The binder is modelled over a surface of peptide deformylase from Thermomicrobium roseum that is made mostly of loops, with parts of strands and helices alongside. This surface mixes leucines, tyrosines and other hydrophobic side chains with charged residues and exposed backbone.

Target sequence: MAVRTIITEGDPRLRQKAIRIRVVDEEVRQLARDLWDTVRAARGLGLAAPQIGVLRRIIVVAIPPDYVEEGDPGVELTLINPEIVRASGRQVGLEGCLSIPGWYGEVPRSMHVTVKALDLDGREVRVKGSGLLARVLQHEIDHLEGILFVDRIEDRSTLRYIPDEEEETAEAATGT

The binder is a nanobody (VHH), whose variable loops are called CDR1, CDR2 and CDR3.

Starting sequence: EVQLVESGGGVVQPGRSLRLSCAASGFTLSNYYMHWVRQAPGKGLEWIGNIRFSGSTDYNPSLKSLVTISRDDSTNTLYLQMNSLRAEDTAIYYCARERPGFSGPREFDYWGKGTLVTVSS

Residues are numbered sequentially along each chain, without an antibody numbering scheme. Every effect reported here rests on how a prediction model rates the interface, so structures and outcomes alike are computed, not measured. Each design is made from the best design so far and compared with it. At first that is the starting nanobody, which cannot be placed reliably on the target, so its residues have no known partners.

## Design 1: P105W

What happens when P105W replaces a rigid proline in the binder's CDR3 with a large aromatic tryptophan?

Prediction: The design ranks as poorly as the start. Tryptophan offers a broad surface for packing, but the nanobody's position remains uncertain, and the mutation is dropped.

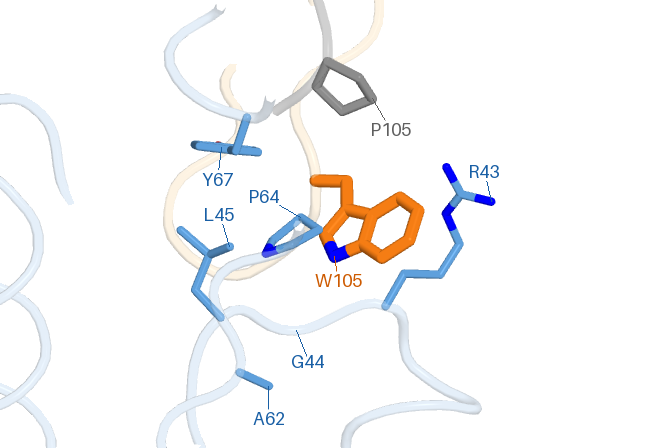
P105W is shown with the old binder laid onto the new pose, the old side chain in gray, the new one in orange, and target residues including Arg43, Leu45 and Tyr67 in blue. Each close-up shows one of several predicted models, with close polar atoms joined by dashes; the discussion ignores those that don't recur across predictions.

## Design 2: Y33W+F102A

Y33W+F102A enlarges an aromatic residue in CDR1 and trims a CDR3 phenylalanine to alanine. Does moving bulk between the loops matter?

Prediction: This is just as poor a predicted binder as the start. No dependable pose emerges, the effects of the two mutations cannot be separated, and neither is kept.

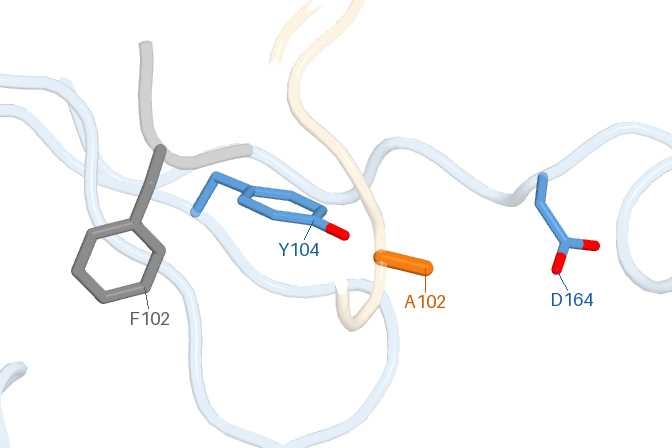
F102A is shown with target Tyr104 and Asp164, the old binder laid onto the new pose.

## Design 3: G101N

G101N gives a flexible CDR3 glycine a polar side chain capable of hydrogen bonding. How does the design fare?

Prediction: It ranks about the same. The placement is too uncertain to show whether the asparagine finds a partner, and the starting sequence stays.

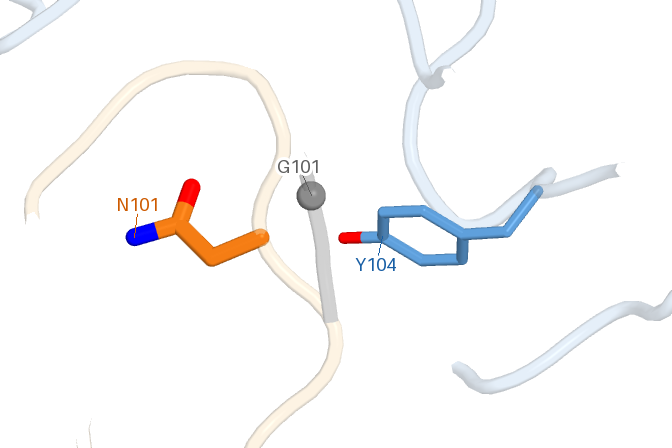
G101N is shown with target Tyr104.

## Design 4: E107I

What follows when E107I exchanges a negative charge in CDR3 for a branched hydrophobic side chain?

Prediction: Predicted affinity stays equally low. Removing the charge in this way does not settle the nanobody on the target, and the mutation is set aside.

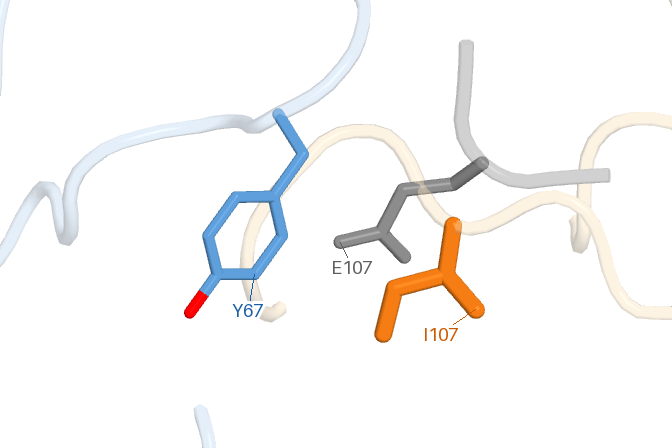
E107I is shown with target Tyr67.

## Design 5: N31Y+R97N

N31Y+R97N adds an aromatic ring to CDR1 and removes a positive charge from the base of CDR3. What does the pair do?

Prediction: The design ranks no better than the start, again without contacts that can be trusted. Both mutations are dropped.

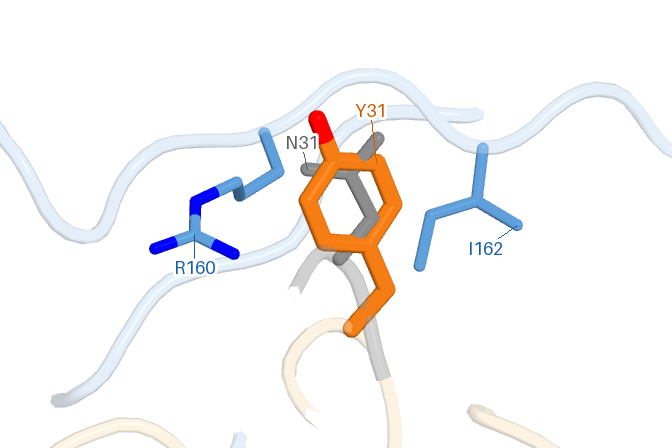
N31Y is shown with target Arg160 and Ile162.

## Design 6: F102Y

F102Y keeps the aromatic ring at this CDR3 position and adds a hydroxyl. Does the polar tip make a difference?

Prediction: The result is an equally poor predicted binder. Its pose is still unresolved, and the binder keeps Phe102.

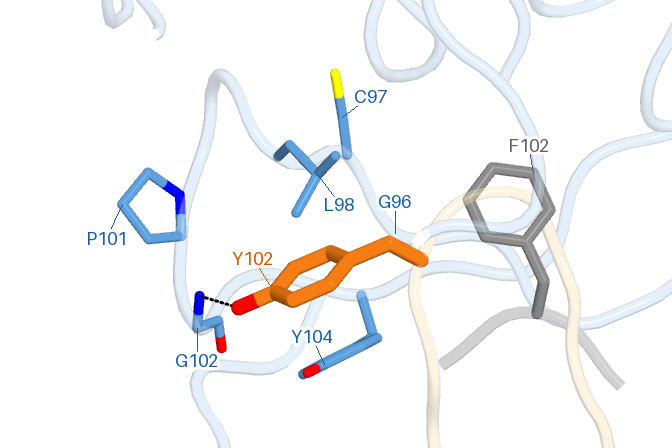
F102Y is shown with target Gly96, Cys97, Leu98 and Tyr104, the old binder laid onto the new pose.

## Design 7: G104W

How does the binder respond when G104W swaps the smallest residue for the largest in CDR3?

Prediction: It ranks as poorly as before. The added bulk yields no reliable placement, so the starting nanobody remains the best design so far.

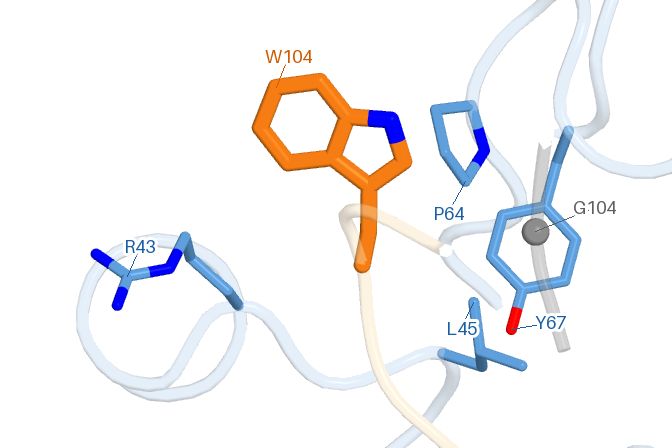
G104W is shown with target Arg43, Leu45, Pro64 and Tyr67, the old binder laid onto the new pose.

## Design 8: P100L+P105R

P100L+P105R replaces two CDR3 prolines, one with a hydrophobic leucine and the other with a positively charged arginine. What is the effect?

Prediction: The design ranks far better and becomes the best design so far, with both mutations carried forward. The nanobody now has a defined pose, in which its Leu100 rests against target Tyr104 and Ile162 and its Arg105 lies against target Tyr67.

Proline restricts the backbone, so replacing both may let the loop adopt a shape that fits, while the new side chains supply packing. Neither mutation can take the credit alone. Design 1 does show that losing binder Pro105 is not enough when tryptophan takes its place.

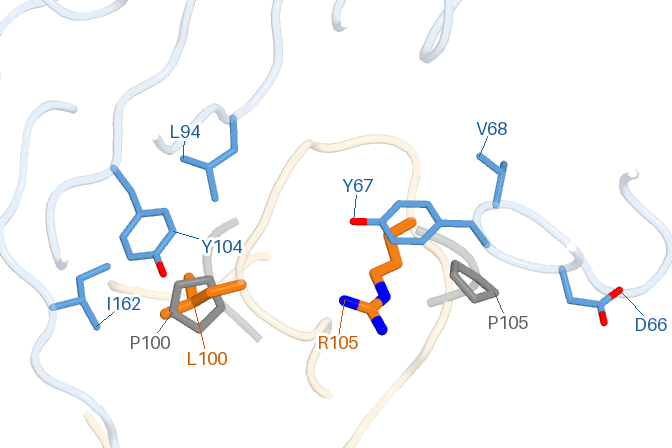
P100L+P105R is shown with target residues including Tyr67, Leu94, Tyr104 and Ile162.

## Design 9: R105I

Binder Arg105 in CDR3 lies against target Tyr67. What happens when R105I offers that ring a shorter, uncharged partner?

Prediction: The design is predicted to bind more weakly, so Arg105 stays. Ile105 still touches Tyr67, but neighbouring binder Arg106 loses its backbone hydrogen bond with target Val68. Elsewhere, target Glu168 gains a salt bridge with binder Arg97 and contact with binder Tyr110, while coming close to the like charge of binder Asp109. Isoleucine branches near the backbone and may disturb the loop's fit in a way that these gains do not offset.

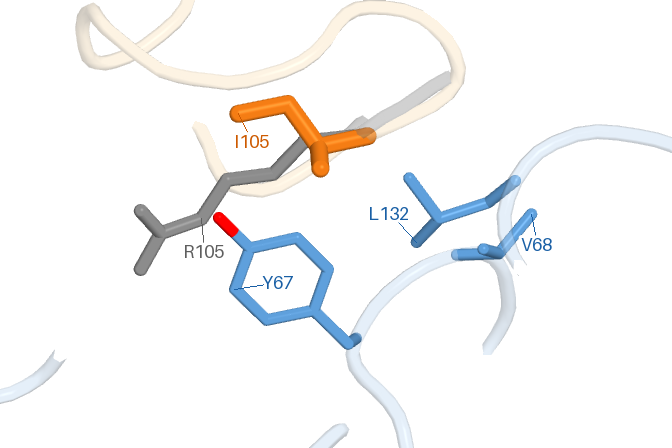
R105I is shown with target Tyr67, Val68 and Leu132.

## Design 10: E107R

Binder Glu107 in CDR3 only grazes target Tyr67. What does reversing its charge with E107R do?

Prediction: Predicted affinity is higher, and E107R joins the best design so far. Arg107 lies along Tyr67, and their backbones form a hydrogen bond.

The pose also shifts. Binder Arg52 gains a salt bridge with target Glu106 and contact with target Val92, and the backbone of binder Phe102 bonds to that of target Leu45. Hydrogen bonds from binder Tyr33, Arg52 and Ser54 to target Leu94, Val92 and Glu106, respectively, are lost. The benefit probably reflects both a closer fit at Tyr67 and this wider rearrangement.

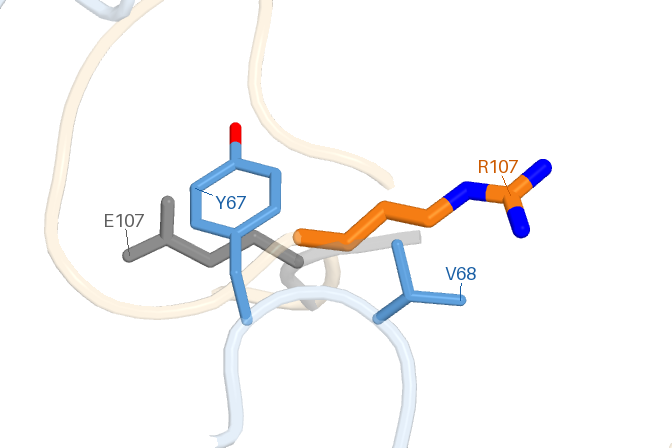
E107R is shown with target Tyr67 and Val68, the old binder laid onto the new pose.

## Design 11: R99Y

Binder Arg99 in CDR3 makes only glancing contact with target Tyr67 and Leu94. How does R99Y, which puts an aromatic ring there, compare?

Prediction: This is a far poorer predicted binder, and Arg99 is retained. Tyr99 does settle against Tyr67, but the pose moves. Binder Tyr33 loses its packing against target Gly93 and Leu94, as does binder Arg52 against target Val92. New contacts form, including links from binder Tyr32 and Arg97 to target Glu165, but apparently do not compensate. A residue with little direct contact may still help position the other loops.

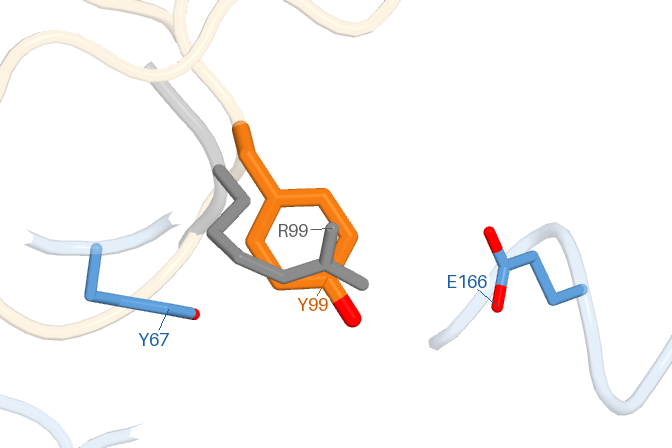
R99Y is shown with target Tyr67 and Glu166.

## Design 12: F102G

Binder Phe102 in CDR3 sits among target Leu45, Glu95, Arg135, Val136 and His139, with a backbone hydrogen bond to Leu45. What happens when F102G removes its side chain?

Prediction: The design ranks worse and is not kept. Gly102 only brushes the target around Ala42 to Leu45 and at Leu98, and the backbone bond is gone. The pose shifts, gaining a salt bridge from binder Arg105 to target Glu166 but losing CDR2 contacts with target Glu106 and Thr158. A side chain here probably anchors the loop, whereas glycine leaves the site empty and adds flexibility.

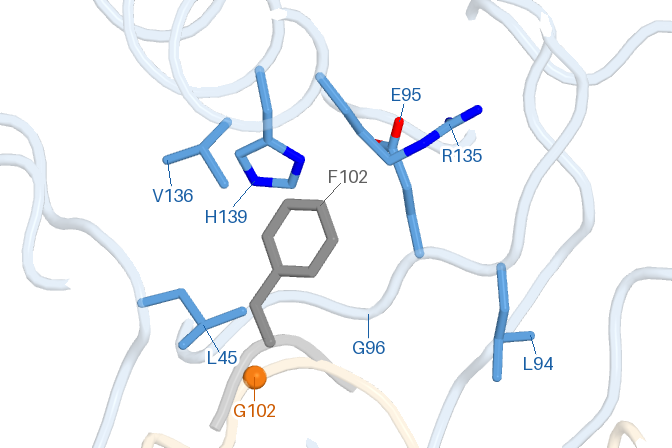
F102G is shown with target residues including Leu45, Glu95, Arg135, Val136 and His139.

## Design 13: F102L

Binder Phe102 again starts in its pocket beside target Leu45, Glu95, Arg135, Val136 and His139. What if F102L replaces the ring with a smaller aliphatic group?

Prediction: The design ranks slightly better, and F102L is carried forward. Leu102 keeps the backbone bond to Leu45 and the packing against Leu45, Glu95 and His139. It gives up Arg135 and Val136, and binder Ser54 loses a hydrogen bond to target Glu106.

Together with the glycine result, this suggests that the pocket favors hydrophobic bulk without requiring a ring. The contacts do not explain leucine's small advantage.

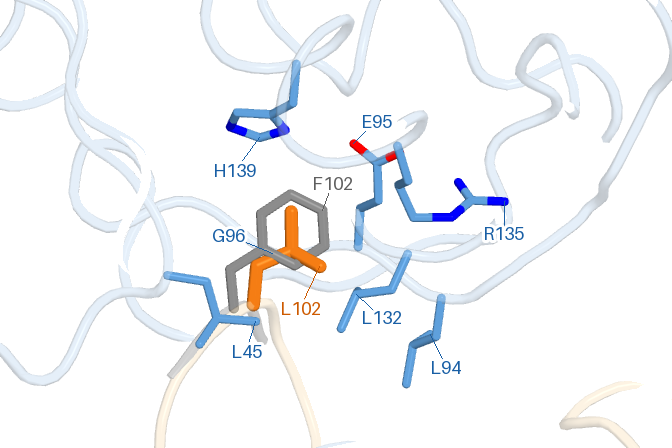
F102L is shown with target residues including Leu45, Glu95, Arg135 and His139.

## Design 14: F53L

In CDR2, binder Phe53 touches target Leu94 and Arg160, and its backbone forms a hydrogen bond to Arg160. How does the same substitution, F53L, fare here?

Prediction: The nanobody is predicted to bind more tightly and becomes the best design so far. Leu53 retains contact with Leu94 and Arg160 and also reaches target Thr158, while its backbone now bonds to target Glu106 instead. Binder Leu102 also picks up contact with target Arg135. Leucine may fit this space more easily than a flat ring, letting CDR2 settle toward Glu106.

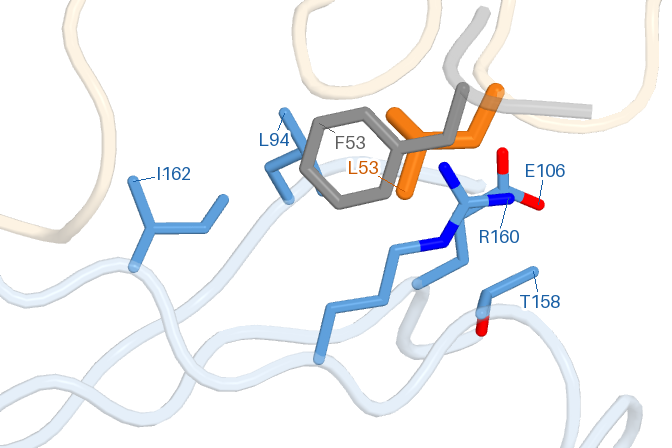
F53L is shown with target Leu94, Glu106, Thr158, Arg160 and Ile162.

## Design 15: L100F

Binder Leu100 in CDR3 rests on target Tyr104 and Ile162. What comes of offering them a larger, aromatic partner with L100F?

Prediction: Predicted affinity is lower, so Leu100 stays. Phe100 keeps both partners and also touches target Glu167, while binder Asn31 and Leu53 gain contacts with target Tyr104, and binder Tyr32 bonds to target Glu166. These additions do not account for the decline. The ring may be too bulky for a comfortable fit, and more contacts need not mean a better interface.

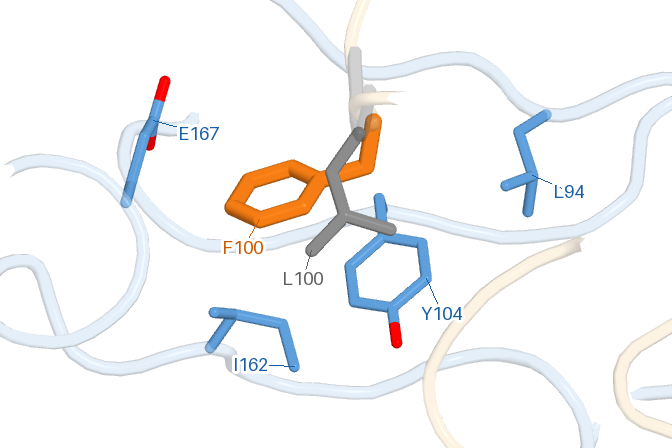
L100F is shown with target Leu94, Tyr104, Ile162 and Glu167.

## Design 16: L100I

L100I keeps the size of binder Leu100 but moves its branch point. Does that matter where it meets target Tyr104 and Ile162?

Prediction: The design ranks about the same, and leucine is retained. Ile100 touches the same partners. Nearby, binder Tyr32 replaces binder Asn31 against Ile162, and the backbone of Asn31 bonds to Tyr104. This patch seems to accept either shape of medium-sized aliphatic side chain.

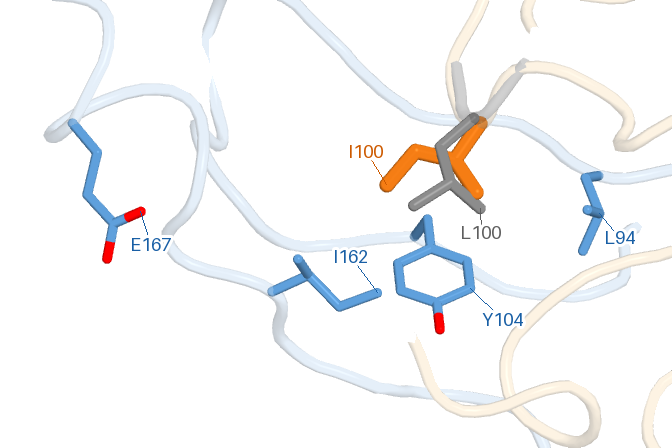
L100I is shown with target Leu94, Tyr104, Ile162 and Glu167.

## The best design overall

Design 14 is the best overall. It carries F53L+P100L+F102L+P105R+E107R, ranks far better than the start, and has a confidently predicted interface.

Final sequence: EVQLVESGGGVVQPGRSLRLSCAASGFTLSNYYMHWVRQAPGKGLEWIGNIRLSGSTDYNPSLKSLVTISRDDSTNTLYLQMNSLRAEDTAIYYCARERLGLSGRRRFDYWGKGTLVTVSS

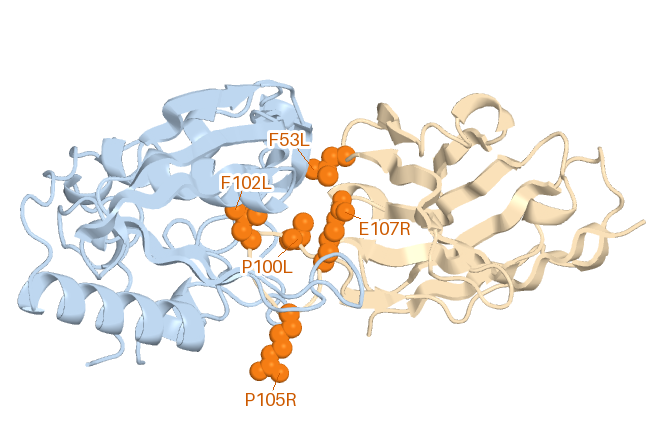
The whole final complex is shown with the target in pale blue, the binder in pale orange, and the side chains that differ from the start as orange spheres.

## What this target wants from a binder

The predictions favor medium-sized aliphatic side chains at three binder positions. Leucine or isoleucine at 100 covers target Tyr104 and Ile162. Leucine at 102 fills the pocket formed by target Leu45, Glu95, Arg135 and His139, with phenylalanine only slightly behind. Leucine at 53 fits against target Leu94, Thr158 and Arg160.

They also favor arginine at binder positions 99, 105 and 107 over the alternatives tried. In the final model, binder Arg97 and Arg99 form salt bridges with target Glu167, and binder Arg107 lies against target Tyr67. Binder Arg105 sits near the like charge of target Arg43, so its value may lie in shaping the loop.

Backbone hydrogen bonds join binder Leu102, Gly104 and Arg107 to target Leu45, Arg43 and Tyr67, respectively. CDR1 supports the modelled interface through binder Ser30 and Asn31 at target Arg160, and binder Tyr33 at target Gly93, Leu94 and Glu106.

In the binder, the predictions argue against keeping both prolines at 100 and 105, and against glycine at 102, isoleucine at 105 and glutamate at 107. They also disfavor phenylalanine at 53 or 100 and, strongly, tyrosine at 99.